# An antibody against the loops of a pentapeptide repeat protein

The chemical problem at this site is a mixed surface. Its loops set tyrosine rings and a methionine among aspartates and backbone polar groups, so a binder has to cover nonpolar patches without stranding hydrogen-bonding partners. The target is a pentapeptide repeat protein from Hoeflea, possibly one domain of it, and the binder is an antibody Fv. Nothing here is measured: all structures and outcomes are computed predictions.

Target: MTKLIQASIAAIISLSFSNAAMAACSDPLGPKVDWSGCDKNHAYLTSADLTGADLTGANLYAANLYNADLGGADLRRADLTYANLMDAYLYGADMTDAIWTDGRLCAANSIGVCK

Starting Fv: VH: EVQLVESGAEVVKPGASVKMSCKASGYTFTENYMHWIKQTPGQGLEWIGAIDPLMGFTSYTQKFKVKATLTSDKSSSTAYMQLSSLTSEDSAVYFCARAGGPGSGFLDYWGQGTSVTVSS VL: DIVMTQSPASLTVSLGQRATISCRASKSLSKYGFNFLHWYQQRPGQPPKLLIYLASNLASGVPARFNGSGSGTDFTLNIHPVEEEDAATYYCQHELKGLRTFGSGTKLEIK

The two are predicted to dock like this:
């Protein structure tokens, strides 16, 4: 009983983390959405309101973020390689350790701009 | 030092097209978006559009979506703007200007301007 | 969509005095603790030059006699003390929500 319960709890906790990440990743876009660790590769996010969103570690490779509002978003360790950020707002966004559109790593304190 | 050198003045007839250039130096050309701005005498500054020189993504003010075409050539560090179907209303000075850094919208370096005169 | 109103259209200031230039927006330019308004100087026969970004930050190489302030819809460029080389037209520019609009300009003359 105890071994099976702890193994089931660990599997449930592990699945719950995986399921929560997958469930959060299917949440509709909007301010403060939690898409941390989500695969948004090639996502169509034109004009999206992602203000204050948690995009920590998100895969945004080649995402279309044209005219998106990313103000105050947490983009730490996100992959933005080849993303379209034309007309996007990034002020207040934390891009520390993000991979920028040209493949370079953003330095510490990359707030609003990739240093 | 960052420099943007634009192509020379153009005198053209109505209905023609013109393609001007903006050669960048002193920085990595693909790291900053390139913007284009129109200045008419007495009317100030109008934003035309911008290009991401790495990927070729573009953005235009609605007024200029048909009028202007932005391109770039990474190998020569040169941005281009073509204006089509010219009328006297297109007579202006056209500037290229660099965005002040990745993701910023202020324009920290400007070319000297290309004068376009549309005359019959 | 956002209307920018600059005033005055022109002003004449004596050397060493203060010039005050206003820029007003039809909608707030404040978001996330930033003010999305920039100032440019254009001397006769020259391209515009960035003076101030995000309302109050001096661009590289710009003298401290230039000062930007304001928030929301109301922004001010102050030049004190005014010098002869400051004879120019000054433009504000916003960059909110994929829109970029320049103000109509303020011509500063030195007497």
């Amino acid at each position: 009983m105890t071994k099976l319960i702890q193994a089931s709890i660990a599997a449930i906790i592990s699945l719950s983390f995986s399921n929560a990440a997958m469930a959060a990743c299917s949440d509709p876009l909007g301010p403060k959405v939690d898409w941390s660790g989500c695969d948004k590769n090639h996502a169509y996010l034109t004009s999206a309101d992602l203000t204050g969103a948690d995009l920590t570690g998100a895969n945004l490779y080649a995402a279309n973020l044209y005219n998106a509002d990313l103000g105050g978003a947490d983009l730490r360790r996100a992959d933005l390689t080849y993303a379209n950020l034309m007309d996007a707002y990034l002020y207040g966004a934390d891009m520390t350790d993000a991979i920028w559109t040209d493949g370079r790593l953003c330095a510490a304190n990359s707030i609003g701009v990739c240093k | 030092e960052v420099q943007l050198v634009e192509s020379g003045a153009e005198v053209v007839k109505p209905g023609a097209s013109v393609k001007m250039s903006c050669k960048a130096s002193g920085y990595t050309f693909t790291e900053n978006y390139m913007h284009w701005i129109k200045q008419t005498p007495g009317q100030g500054l109008e934003w035309i559009g911008a290009i991401d020189p790495l990927m070729g993504f573009t953005s235009y003010t609605q007024k200029f979506k048909v009028k202007a075409t932005l391109t770039s050539d990474k190998s020569s560090s040169t941005a281009y703007m073509q204006l089509s179907s010219l009328t006297s209303e297109d007579s202006a000075v056209y500037f290229c200007a660099r965005a002040g850094g990745p993701g910023s919208g202020f324009l920290d370096y400007w070319g000297q301007g290309t004068s376009v005169t549309v005359s019959s | 969509d956002i209307v920018m109103t600059q005033s005055p259209a022109s002003l004449t200031v004596s050397l060493g005095q203060r010039a005050t230039i206003s820029c007003r927006a039809s909608k707030s330019l404040s978001k996330y603790g930033f003010n999305f308004l920039h100032w440019y100087q254009q001397r006769p026969g020259q391209p515009p030059k960035l003076l101030i970004y995000l309302a109050s930050n001096l661009a590289s190489g710009v003298p401290a006699r230039f000062n930007g302030s304001g928030s929301g819809t109301d922004f001010t460029l102050n030049i004190h003390p005014v010098e002869e080389e400051d004879a120019a037209t000054y433009y504000c520019q916003h960059e909110l929500k994929g829109l970029r609009t320049f103000g109509s300009g303020t011509k500063l003359e030195i007497k």

Numbering is sequential along each chain, and residues without a heavy-chain or light-chain label belong to the target.

## The Asp87 and Tyr82 neighborhood

Trial 1, heavy-chain S59R with light-chain Y32L/K97P, is strongly disfavored by the calculation. Originally, heavy-chain Ser59 hydrogen-bonds to Tyr66 and Asp87, light-chain Tyr32 to Asp69, and the backbone of light-chain Lys97 to Tyr89. The variant cannot be placed reliably. Crowding by arginine or backbone restriction by proline could be responsible, but the substitutions cannot be separated.

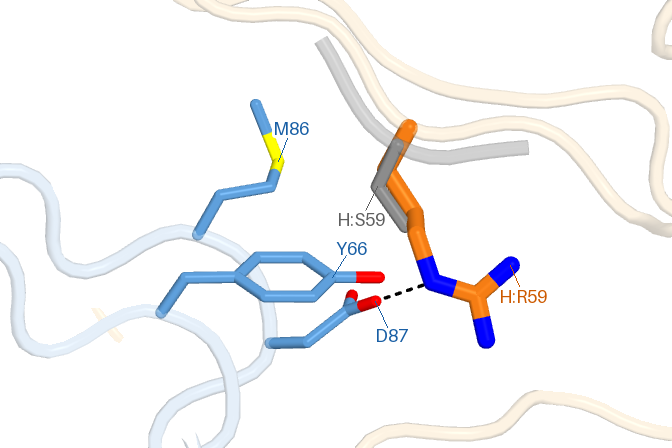
Heavy-chain S59R near target Tyr66, Met86 and Asp87, with the old side chain gray, the new one orange and target residues blue. Here and below, any dashes link polar atoms that lie close in one sampled model; the text counts only contacts that most of the models share.

Trial 2 combines heavy-chain M55Y/G105N with light-chain E95D, and predicted binding is essentially unchanged. Heavy-chain Tyr55 keeps the methionine's contact with Tyr82 and also reaches Thr101, hydrogen-bonding to its backbone. However, the shorter light-chain Asp95 loses its hydrogen bonds to Tyr89 and Tyr91, and heavy-chain position 105 loses its backbone bond to Tyr91. Gains and losses may cancel.

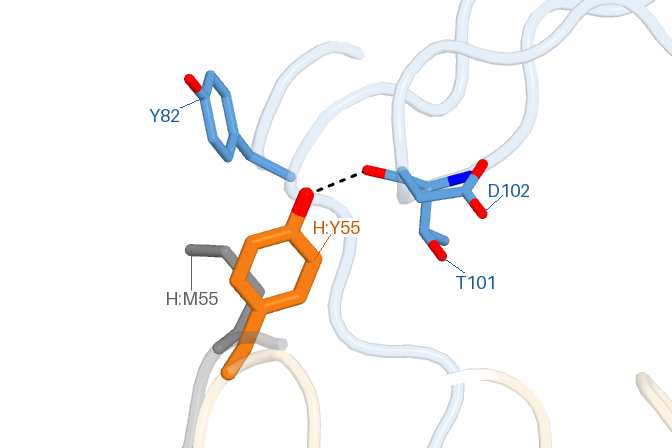
Heavy-chain M55Y with target Tyr82, Thr101 and Asp102.

## The Asp102 edge and the third loops

In trial 3, heavy-chain L54P/G103S leaves the modelled interaction about level. The proline rests on Asp102 as leucine did, while the serine, like the glycine before it, only grazes the region of Ala88 and Leu90. The starting design remains the running best.

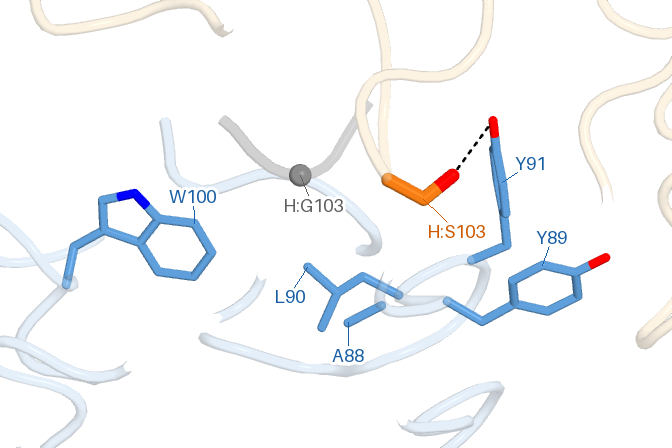
Heavy-chain G103S beside target Ala88, Tyr89, Leu90, Tyr91 and Trp100.

Trial 4 brings heavy-chain E31R/M55Y together with light-chain F36L; predicted binding is improved, and this becomes the running best. In CDR-H1, heavy-chain Arg31 lies against Arg104 as the glutamate did, now with like charges close together, and adds a salt bridge to Asp102 that does not persist in later models. Heavy-chain Tyr55 again bonds to the Thr101 backbone, and light-chain Leu36 maintains contact with Tyr91. The tyrosine's reach may pay off now that light-chain Glu95 is intact, though no substitution is isolated.

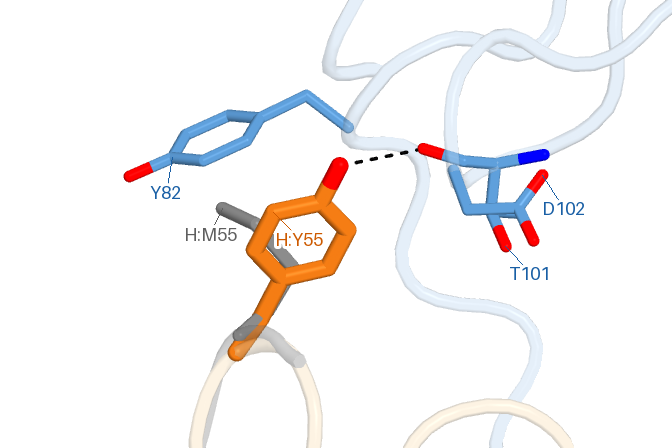
Heavy-chain M55Y alongside target Tyr82, Thr101 and Asp102.

With heavy-chain G105N and light-chain G98K in trial 5, the modelled interaction gets stronger, and both are carried forward. The contacts hardly explain it. Heavy-chain position 105 only brushes Tyr91 before and after, and the CDR-L3 lysine just reaches Tyr66, where glycine had no stable partner. Replacing glycines may stiffen the loops.

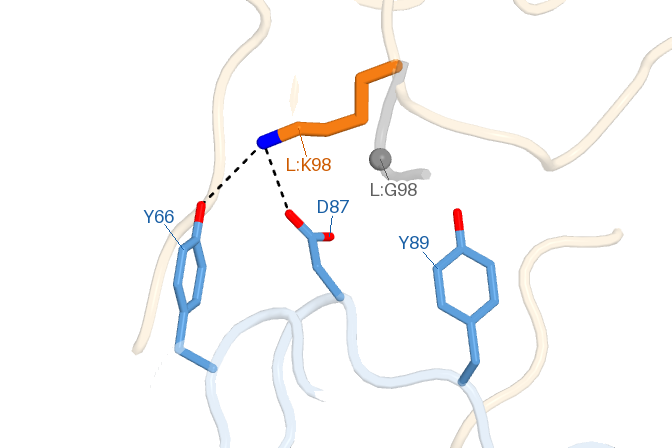
Light-chain G98K near target Tyr66, Asp87 and Tyr89.

Trial 6, heavy-chain S59T/P102V/F106I, makes no appreciable difference to predicted binding and is not kept. Threonine preserves the serine's hydrogen bonds to Tyr66 and Asp87, suggesting that either small hydroxyl side chain fits. In CDR-H3, the valine stays on Trp100 but trades Val113 for Leu85, and the isoleucine meets Tyr91 more fully than phenylalanine did.

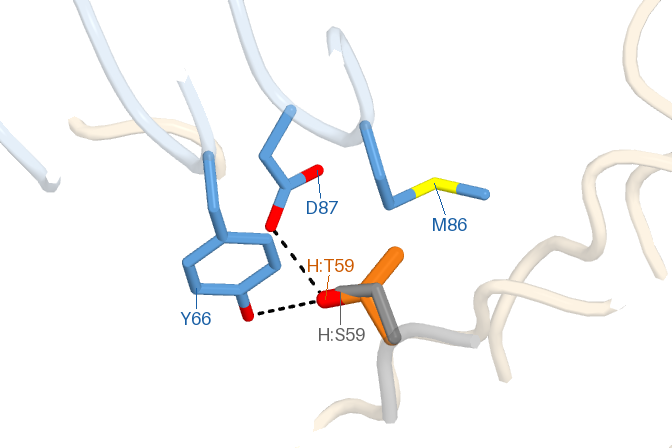
Heavy-chain S59T with target Tyr66, Met86 and Asp87.

## The first loops, at Asp69 and Arg104

Light-chain Y32F/L36F, in trial 7, is expected to hurt. Without its hydroxyl, the light-chain ring at 32 stays on Thr51 and Gly71 but loses the Asp69 hydrogen bond and its contact with Tyr91. The restored light-chain Phe36 touches Tyr91 just as leucine does. The lost bond is a plausible cost, but the reversion may also matter.

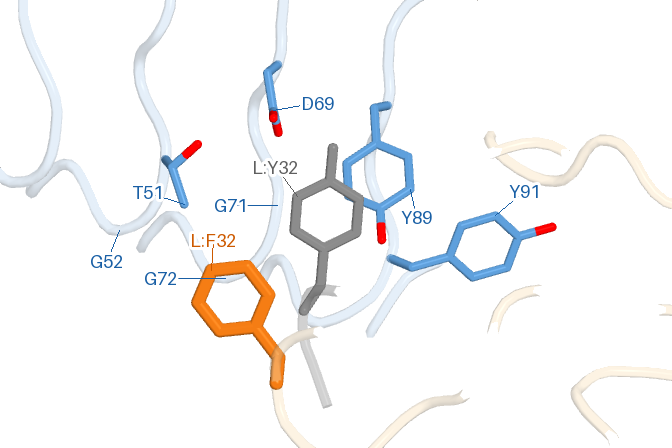
Light-chain Y32F among target Thr51, Asp69, Gly71, Tyr89 and Tyr91.

Trial 8 pairs heavy-chain R31W with light-chain L36F, and predicted binding is reduced. Tryptophan still lies on Arg104 and removes the like-charge pairing, yet the design does not benefit. Light-chain Phe36 adds contact with Tyr89, while nearby light-chain Phe34 loses Tyr91. Since this trial and the previous one share L36F, leucine may suit that position better.

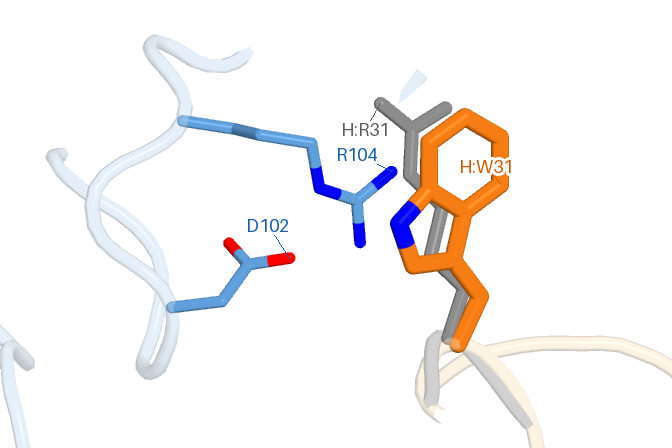
Heavy-chain R31W beside target Asp102 and Arg104.

## The Met86 patch and the Tyr91 ring

For trial 9, heavy-chain D52E/F57Y with light-chain Y32M, the calculation shows no clear preference, so the running best stands. Heavy-chain position 52 stays marginal to Met86. Heavy-chain Tyr57 keeps the phenylalanine's packing on Asn84 and Met86 and adds a hydrogen bond to the Tyr82 backbone. Light-chain Met32 retains only Gly71, so the Asp69 bond is either dispensable or compensated here.

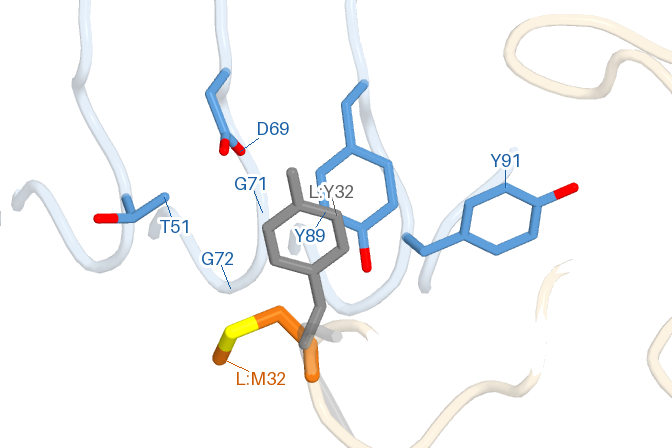
Light-chain Y32M among target Thr51, Asp69, Gly71, Tyr89 and Tyr91.

Heavy-chain F57Y returns in trial 10 with light-chain Y32R/L54F, and the modelled interaction gets weaker. Heavy-chain Tyr57 repeats its backbone bond, and light-chain Phe54 sits on Tyr91 as leucine did. Light-chain Arg32 bonds to the Gly71 backbone instead of pairing with Asp69, and abandons Thr51 and Tyr91. The light-chain changes are the likelier cause, since F57Y was tolerated before.

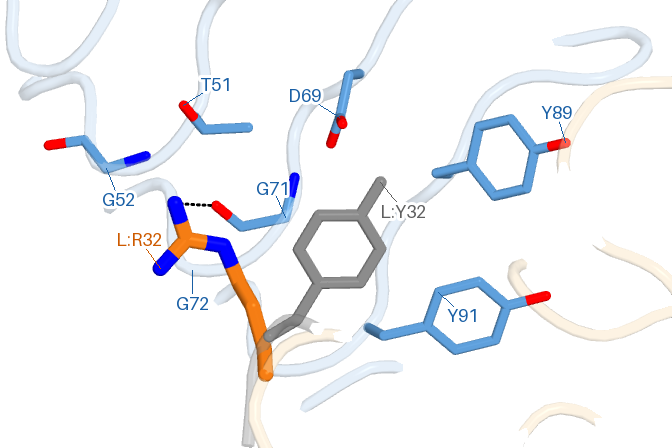
Light-chain Y32R near target Thr51, Asp69, Gly71, Gly72 and Tyr91.

Trial 11, heavy-chain L54Q/F57L with light-chain L54I, is disfavored by the calculation. In CDR-H2, the glutamine slips almost clear of Asp102, and the leucine at 57 keeps Asn84 but loses Met86. Light-chain Ile54 remains on Tyr91. Methionine packs well against aromatic faces, so losing the ring probably contributes.

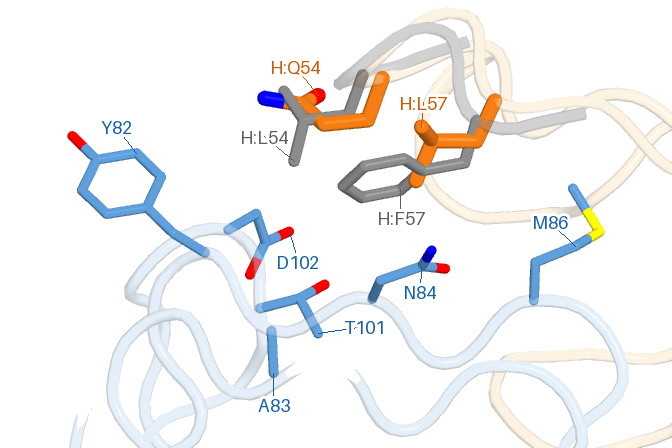
Heavy-chain L54Q/F57L with target Tyr82, Asn84, Met86 and Asp102.

In trial 12, heavy-chain A99E/G101N/F106W is expected to help, and it becomes the running best. Heavy-chain Asn101 and Trp106 turn glancing contacts into packing on Val113 and Tyr91, respectively, while heavy-chain position 99 still has no steady partner. Light-chain Lys98 now bonds to the Asp87 backbone and lies on Tyr89. A better-filled CDR-H3 surface may explain the gain, although isoleucine also reached Tyr91 in trial 6 without a net benefit.

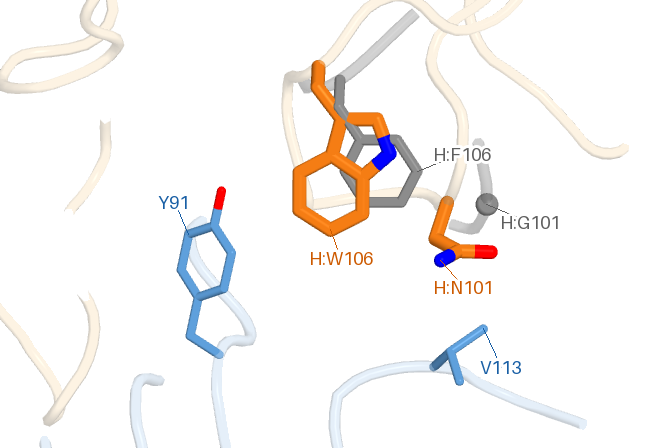
Heavy-chain G101N/F106W with target Tyr91 and Val113.

## CDR-H2 and the Asn67 loop

Trial 13 makes heavy-chain F57K/N101G and light-chain K98R, and predicted binding is sharply reduced. Light-chain Arg98 keeps the lysine's bonds to Asn67 and Asp87 and adds others to the backbones of Asn67 and Ala68. But heavy-chain Lys57 loses Met86, heavy-chain Gly101 releases Val113, and heavy-chain Tyr55 stops packing on Thr101. The extra hydrogen bonds apparently cannot make up for the lost packing.

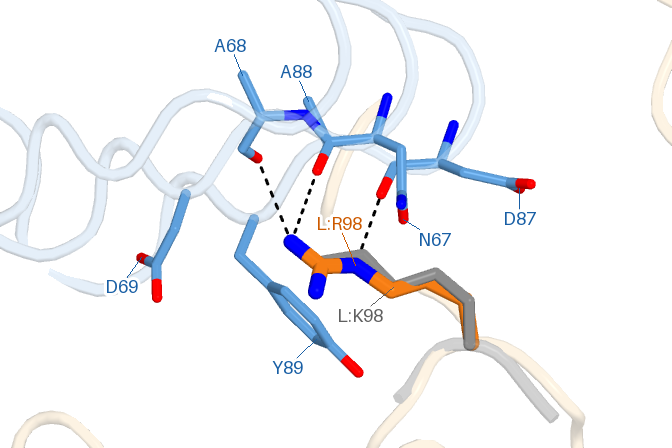
Light-chain K98R among target Asn67, Ala68, Asp87 and Tyr89.

With heavy-chain D52E/Y55E/F57L in trial 14, the modelled interaction gets much weaker. Heavy-chain Glu55 retains Tyr82 but gives up Thr101, and heavy-chain Leu57 again misses Met86. D52E, tolerated earlier, remains peripheral, so removing both CDR-H2 rings is the likely cost.

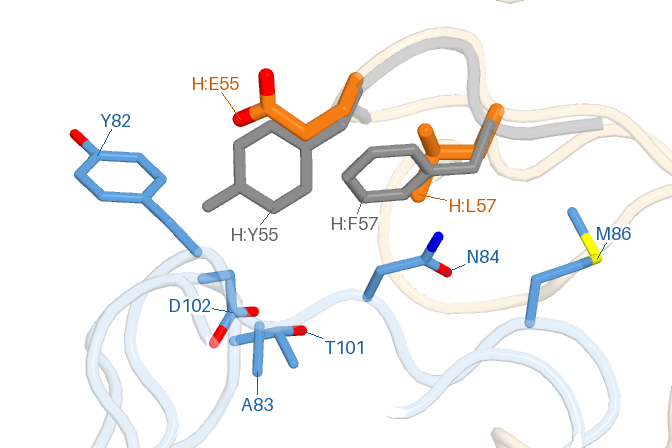
Heavy-chain Y55E/F57L with target Tyr82, Asn84, Met86 and Thr101.

## What this surface asks for

The overall best is the trial 12 design, carrying heavy-chain E31R/M55Y/A99E/G101N/G105N/F106W and light-chain F36L/G98K. Its predicted binding is greatly improved over the start, and the interface is modelled with confidence.

Final Fv: VH: EVQLVESGAEVVKPGASVKMSCKASGYTFTRNYMHWIKQTPGQGLEWIGAIDPLYGFTSYTQKFKVKATLTSDKSSSTAYMQLSSLTSEDSAVYFCAREGNPGSNWLDYWGQGTSVTVSS VL: DIVMTQSPASLTVSLGQRATISCRASKSLSKYGFNLLHWYQQRPGQPPKLLIYLASNLASGVPARFNGSGSGTDFTLNIHPVEEEDAATYYCQHELKKLRTFGSGTKLEIK

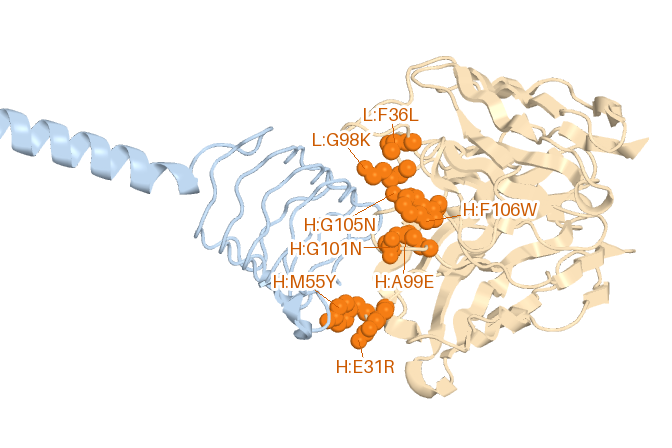
The final complex, with the target pale blue, the binder pale orange and side chains that differ from the start as orange spheres.

The predictions favor aromatic residues in CDR-H2: tyrosine at heavy-chain 55 to span Tyr82 and Thr101, and phenylalanine or tyrosine at heavy-chain 57 to cover Met86. They favor enclosing Tyr91 with heavy-chain Trp106 and light-chain Tyr32, Phe34, Leu36, Leu54 and Glu95, while heavy-chain Asn101 covers Val113. The favored design meets Asp87 with a small hydroxyl residue at heavy-chain 59 and with light-chain Arg100 and Lys98. It meets Asp69 with light-chain Lys31 and Tyr32, and Tyr89 with the CDR-L3 backbone.

Because substitutions came in groups, the cautions are inferences. The calculation disfavors designs that uncover Met86, restore phenylalanine at light-chain 36, or place arginine at heavy-chain 59 or light-chain 32, even though an aspartate lies nearby.